The target is a putative outer membrane protein from Enterobacteriaceae.

Target sequence: MAVIVSRVLIDRLEPVFQGALSPGSGGVNLANRLSETFAVMNAPGIKDAYVNGQKYRTTNRNGVVIYDGMTPYRENHLMLDVSQSDSEAELRGNRKIAAPYRGAVVLVNFDTDQRKPWFIKALRADGQSLTFGYEVNDIHGHNIGVVGQGSQLFIRTNEVPSSVNVAIDKQQGLSCTITFGKEIDESRNYICQ

Starting binder sequence: MEEFIGVRPDGSYYGVIPASDEFTFTFKKPKKPKSKNLYKFKLKRDKEKNIVTVTVYDKNDKELIKEEKKVDFSDFPGGLPIEVID

Predicted complex (target, then binder):
Amino acid sequence: MAVIVSRVLIDRLEPVFQGALSPGSGGVNLANRLSETFAVMNAPGIKDAYVNGQKYRTTNRNGVVIYDGMTPYRENHLMLDVSQSDSEAELRGNRKIAAPYRGAVVLVNFDTDQRKPWFIKALRADGQSLTFGYEVNDIHGHNIGVVGQGSQLFIRTNEVPSSVNVAIDKQQGLSCTITFGKEIDESRNYICQ
Amino acid sequence: MEEFIGVRPDGSYYGVIPASDEFTFTFKKPKKPKSKNLYKFKLKRDKEKNIVTVTVYDKNDKELIKEEKKVDFSDFPGGLPIEVID
């Protein structure tokens, strides 16, 4: 997994003026005091992510959640926690900051990669490993992946490509080609030639 | 009264959602490919029930989320602020 890890050092602990967090009978009679400041948090393809550690609200099947726990006129860290998410999509950066006016509707976009990940073992035709960290590109030259340890390629793509090119010599611009059939077989050892 | 929706240098939007019964805002695609899925935002107000319905769509008019929120409209006679963070 590509690690775009933003080390979140800020742990937002809001003061609790009441010691009990049970659903309060007093809160029911104050329903008209619902939060009017809310965020629409959009993380395409990231289902079941928790917002700011809150287990009662998660992103839905479209990767969207409404969060109304912000404090107006202050910096609020809006964080998505994907640790319990089964999504194959990648969340690129899990924190946004909002300082909303009271009553604001805040639309927050998180960067994600919904392309299907593939893990492919491949060697050069002479049996040598491909070079760690080198690029894997589609037929149009767009980077779609990287060579990992042990000659395991990590690729993200929407459709099975007919072939991919793997860089083998950056100075000379040399690459080799892996050809796929109808589908990628992750249990197979491919040859890059 | 026309709504005012501005764009900051980083491509984010800001402004005021007018105090009309229904408001629809269509996000313009930024020049950089930072637009995610959000395409259209719809906010519908029922001032008698003090309810706002928020609906968000992608570019294919697929509903991404729809929720009702209670709002005391007496606190917001000039409309509701809006901000988009990318």

All structures and outcomes described here, whether gains, losses or ties, are computed rather than measured.

Round 1 makes the substitutions L43V/I85N in the starting binder, the first baseline. L43 only grazes target V105, while I85 packs against target K96, A98, V106 and V108 and forms backbone hydrogen bonds with L107 and N109. The pair is predicted to weaken binding and is dropped. The variant cannot be placed reliably on the target, perhaps because polar asparagine suits that largely nonpolar patch poorly.

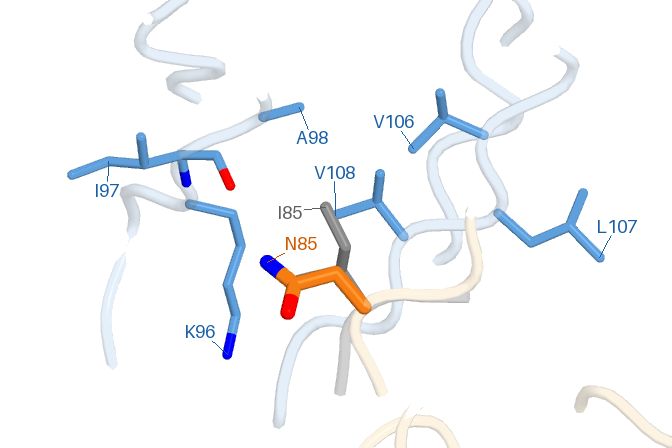
I85N is overlaid on the baseline pose, with the old side chain gray, the new one orange, and target residues including A98, V106 and V108 blue. Here and below, any dashes link polar atoms that lie close in one sampled model; only those that persist from model to model count as bonds in the text.

Round 2 tests Y39L/V52L, at a loop position and a strand position that have no steady contact with the target. The variant scores above the baseline and replaces it. In a shifted pose, L39 meets target N42 and L107, and L52 reaches target F38, although binder F27 leaves target L107 and binder I85 leaves target V106. The new hydrophobic packing probably explains the gain, which could come from either leucine or both.

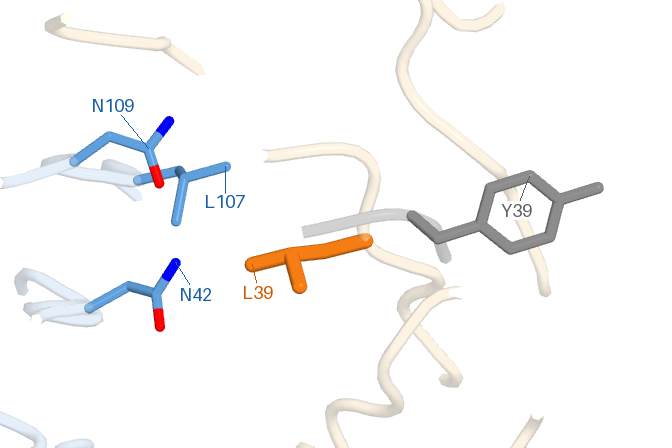
Y39L is shown in the new pose beside target N42, L107 and N109.

Round 3 introduces K69L/P81V. K69 lies against target F38 and forms a salt bridge with target D68, near the like-charged R57. P81 rests on target Y101, G103 and A104, with a backbone hydrogen bond to V105. The combination is computed to be strongly unfavorable. No dependable complex emerges, and either the removed charge or the removed proline ring could be responsible.

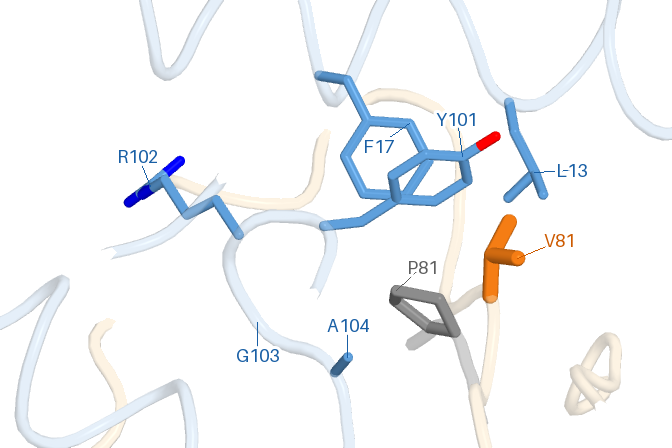
P81V is overlaid on the baseline pose near target Y101, G103 and A104.

Round 4 tries N37D/I85Q. N37 touches target N109, and I85 packs on target V108 while pairing with the backbone of L107 and N109. This variant is a poorer predicted binder. The pose shifts, D37 has no steady contact, and Q85 keeps the backbone bonds but touches target A98 instead of V108. As in round 1, an amide may be a poor replacement for isoleucine, though neither round isolates position 85.

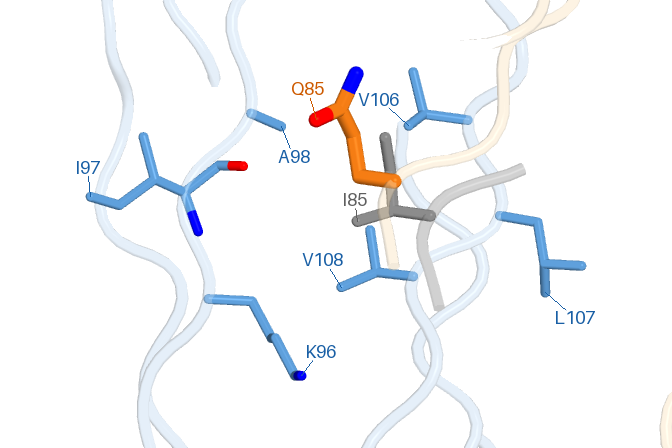
I85Q appears beside target A98, V106, L107 and V108.

Round 5 makes L64Y/I82D. L64 packs against target N62 and V64, its backbone hydrogen bonding to N60 and N62, and I82 sits on target V105. The design is expected to be a much weaker binder. Its placement is uncertain, but a charge beside nonpolar V105 could be costly, and tyrosine may be too bulky for the leucine's site.

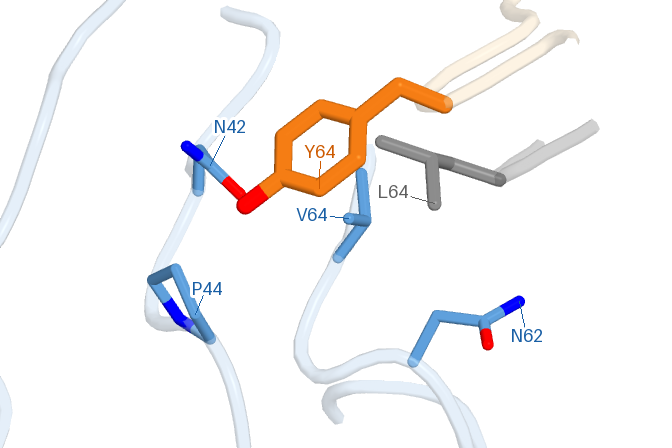
L64Y is overlaid on the baseline pose near target N62 and V64.

Round 6 tests I65Y alone, replacing a strand residue that lies across target V64, V65 and I66. The substitution is computed to be unfavorable. No reliable pose is found, which suggests that this aliphatic surface accommodates isoleucine more easily than a large ring bearing a hydroxyl.

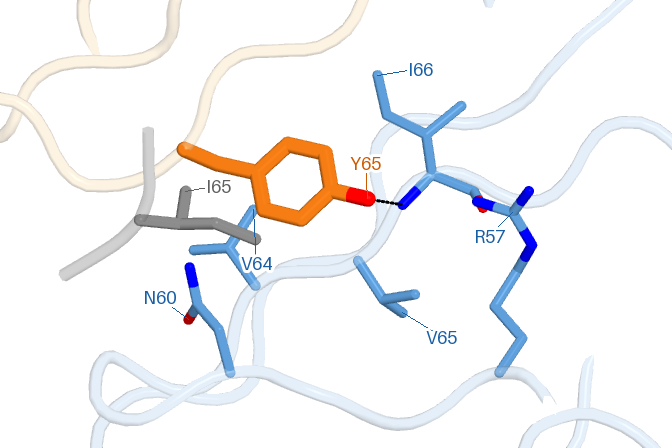
I65Y is shown with target V64, V65 and I66.

Round 7 changes the same isoleucine in I65A/E67Q. E67 packs on target I66 and forms a salt bridge with target R57. The pair scores below the baseline. In the shifted pose, A65 reaches only target I66, while Q67 stays on I66 and trades the salt bridge for a hydrogen bond to target D68. Hydrogen bonds to target N62 also disappear, as does the contact of binder L39 with target L107. Reduced packing is a plausible cause, possibly compounded by the lost charge.

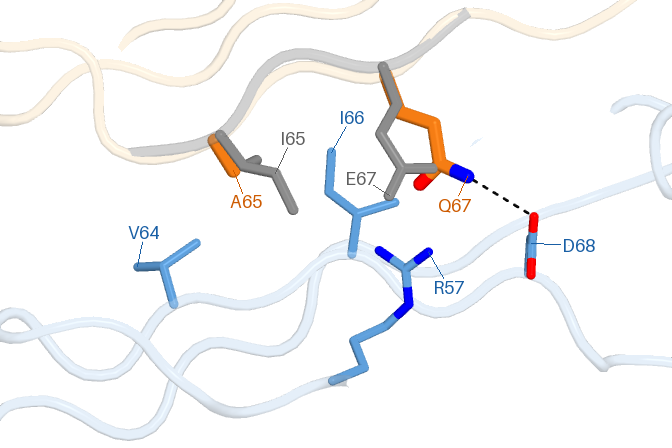
I65A/E67Q is shown in the new pose with target R57, V64, I66 and D68.

Round 8 examines R8P/P81V. R8 only brushes target Y101, in the loop where binder P81 rests. The substitutions are predicted to weaken binding. The binder shifts: P8 grazes target R7, and V81 packs on target I10 and A104, with backbone bonds to G103 and V105. Valine no longer packs on target Y101 or G103, so it may fit this loop less well, although a new proline in a binder strand could also do harm.

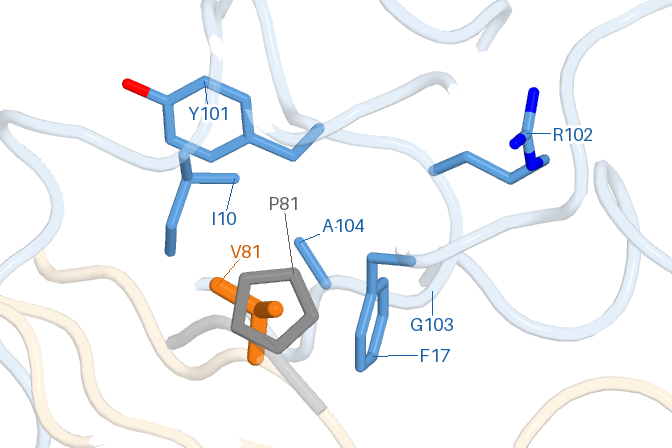
P81V appears among target I10, Y101, G103 and A104.

Round 9 makes V7M/E67M. V7 has no steady target contact, whereas E67 engages target R57 and I66. The variant scores about level with the baseline, which is kept. M7 still finds no partner, and M67 packs on target F38 and I66 in a shifted pose. The added nonpolar contact may offset the missing salt bridge.

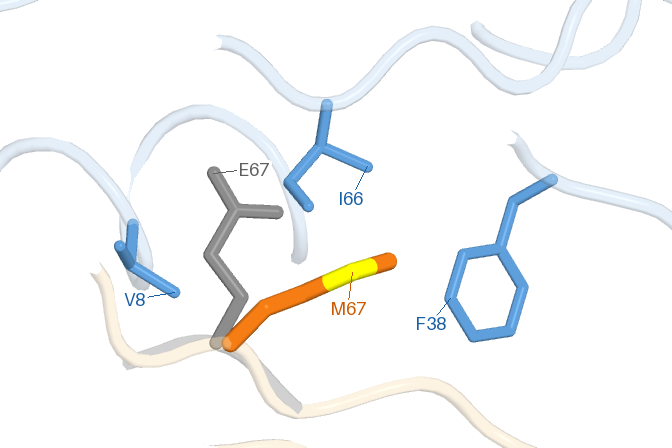
E67M is shown in the new pose beside target V8, F38 and I66.

Round 10 revisits that glutamate with E67L/D75K. D75, in a binder loop, forms a salt bridge with target R102 but also lies near the like-charged target E36. The result is a poorer predicted binder. It adopts a different pose, in which L67 packs on target F38 and I66 and K75 scarcely reaches E36. Since similar packing by methionine is tolerated, suspicion falls on placing a positive charge near target R102, though that change is not tested alone.

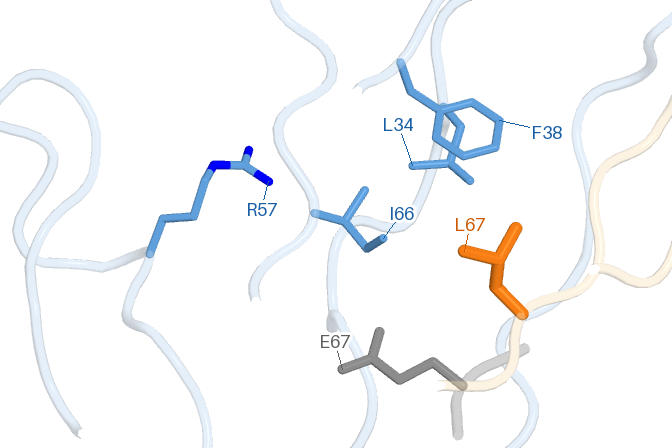
E67L appears with target L34, F38, R57 and I66.

Round 11 introduces F41Y/P81D. F41 contacts target V40 and L107, and P81 sits against target Y101, G103 and A104. The variant scores far below the baseline, and no trustworthy pose results. Burying a hydroxyl at the first site or a carboxylate at the second could each be costly, because both groups must give up water.

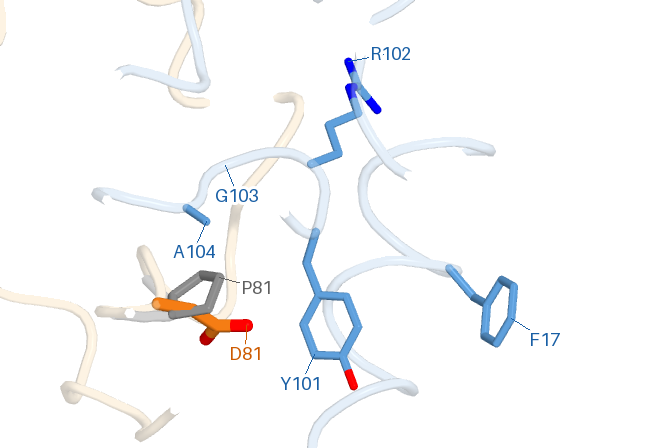
P81D is shown beside target Y101, R102, G103 and A104.

Round 12 tries V54A/F76G. V54 touches target F38, and the loop residue F76 lies against target E36, R102 and G103. The design is expected to be a weaker binder. As the pose shifts, A54 still reaches F38, but G76 makes no lasting contact and binder D75 loses its salt bridge to target R102. The aromatic ring probably helps hold this loop against the target, though the smaller residue at 54 may contribute to the loss.

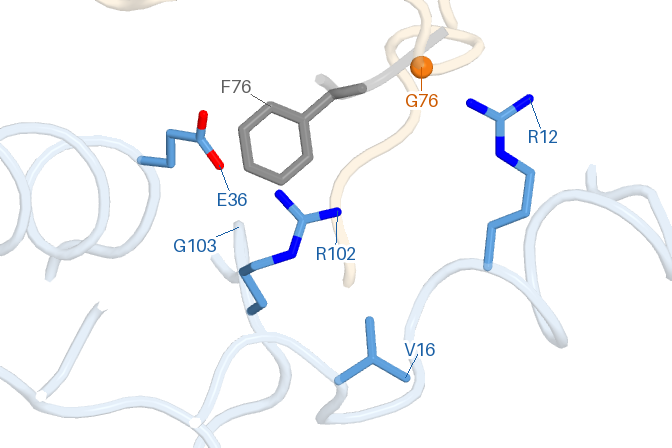
F76G appears with target E36, R102 and G103.

Round 13 makes F27N/D86N. F27 has no steady target contact in the baseline, while the terminal D86 hydrogen bonds to target N109 and, through its backbone, to target K96. The pair is predicted to strengthen binding and is carried forward. With a shift in pose, N27 touches target L107, N86 keeps the bond to N109, and binder I85 regains target V106. Better seating along this target strand may be the reason, but the two substitutions cannot be credited separately.

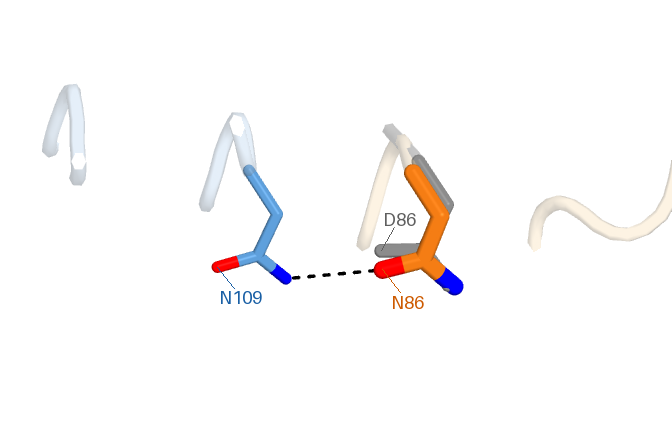
D86N is shown beside target N109.

Round 14 tests V56S/K69L. V56 packs on target V40, and K69 now lies against target E36 and F38, hydrogen bonding to the E36 backbone. The pair is predicted to weaken binding greatly. The pose shifts, leaving S56 hardly in contact with V40 and L69 against target F38 and I66. The leucine's packing apparently fails to make up for the lost valine contact, the lost lysine hydrogen bond, or both.

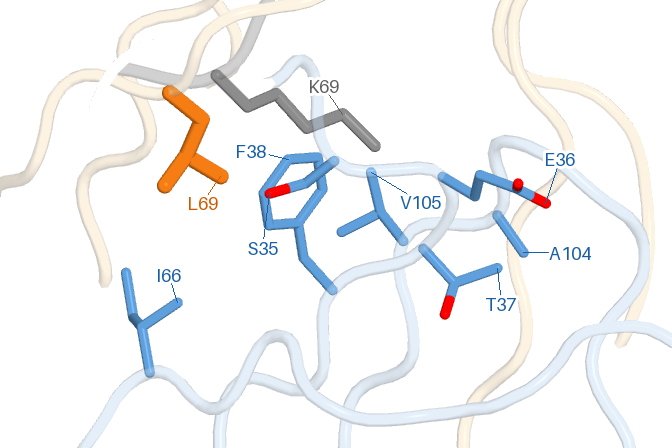
K69L appears among target E36, F38 and I66.

Round 15 makes the single substitution F41L, at a strand position touching target V40 and L107. It is computed to be favorable and joins the baseline. L41 retains only the L107 contact, but binder N37 now meets target N109 and binder I82 meets target V105. A smaller side chain that is still hydrophobic may let the surrounding residues settle closer.

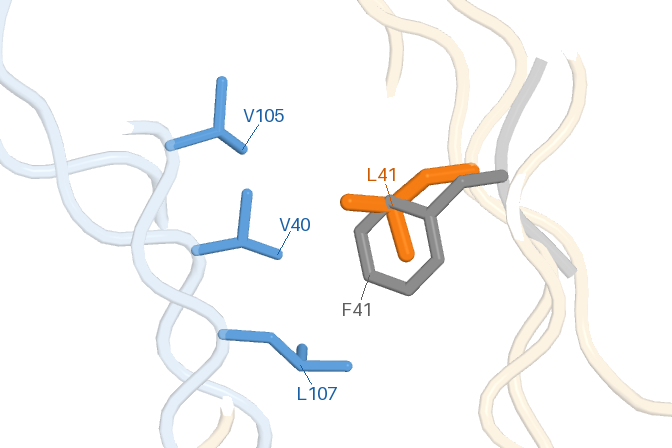
F41L is shown with target V40, V105 and L107.

Round 16 examines L39N/P81I. L39 packs on target N42 and L107, and P81 remains against target Y101, G103 and A104. This is a far poorer predicted binder, with no well-defined placement. Asparagine would give up hydrophobic packing, and isoleucine may fit poorly in the space the proline occupies.

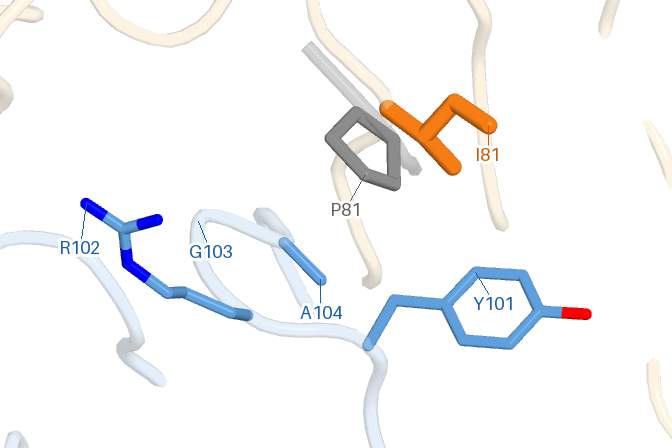
P81I is overlaid on the baseline pose near target Y101, G103 and A104.

Round 17 changes only that proline, with P81L, at the same target loop. The variant scores far below the baseline and cannot be positioned with confidence. Here a change at 81 is enough by itself for a large loss. Proline's compact ring and restricted backbone probably suit the point where the target loop leads into a strand.

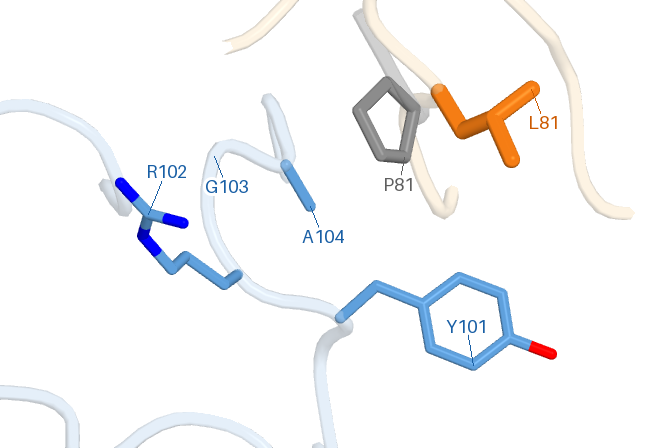
P81L is overlaid on the baseline pose beside target Y101, R102, G103 and A104.

The best design is the baseline from round 15, which carries F27N/Y39L/F41L/V52L/D86N. It is a far better predicted binder than the start, and its interface is modelled with confidence.

Final binder sequence: MEEFIGVRPDGSYYGVIPASDEFTFTNKKPKKPKSKNLLKLKLKRDKEKNILTVTVYDKNDKELIKEEKKVDFSDFPGGLPIEVIN

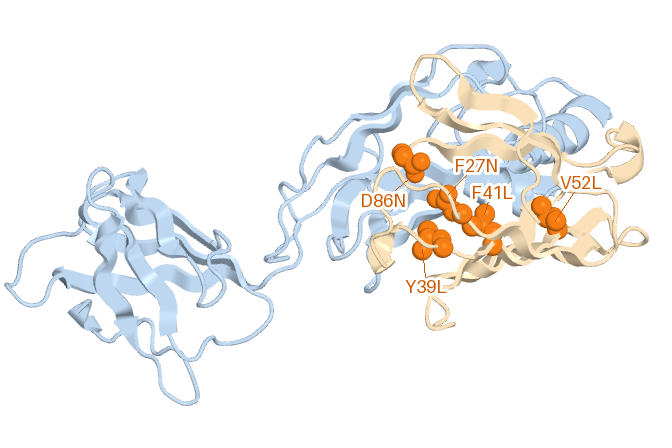
The whole final complex shows the target in pale blue and the binder in pale orange, with side chains that differ from the start as orange spheres.

The predictions favor a binder whose strand from 81 to 85 pairs, backbone to backbone, with target V105, L107 and N109. They prefer proline at 81, against the target loop from Y101 to A104, and appear to prefer isoleucine at 82 and 85. Leucines at binder 39 and 41 cover target L107, while L52, V54 and V56 cover target F38 and V40. Binder L64 and I65 extend this aliphatic packing over target V64 to I66.

Around that core, the favored design keeps binder F76 and the acidic D75 against target R102, keeps binder K69 near target F38 and D68, and has asparagines at 27 and 86, which are supported only as a pair. Position 67 seems to accept either a glutamate paired with target R57 or a methionine packed on target F38 and I66. The clearest things to avoid are leucine at 81 and tyrosine at 65. Paired substitutions also argue, less directly, against other replacements for P81, leucine at 69, lysine at 75, polar groups at 39, 41, 56, 82 or 85, and cutting back the side chains at 65 and 76.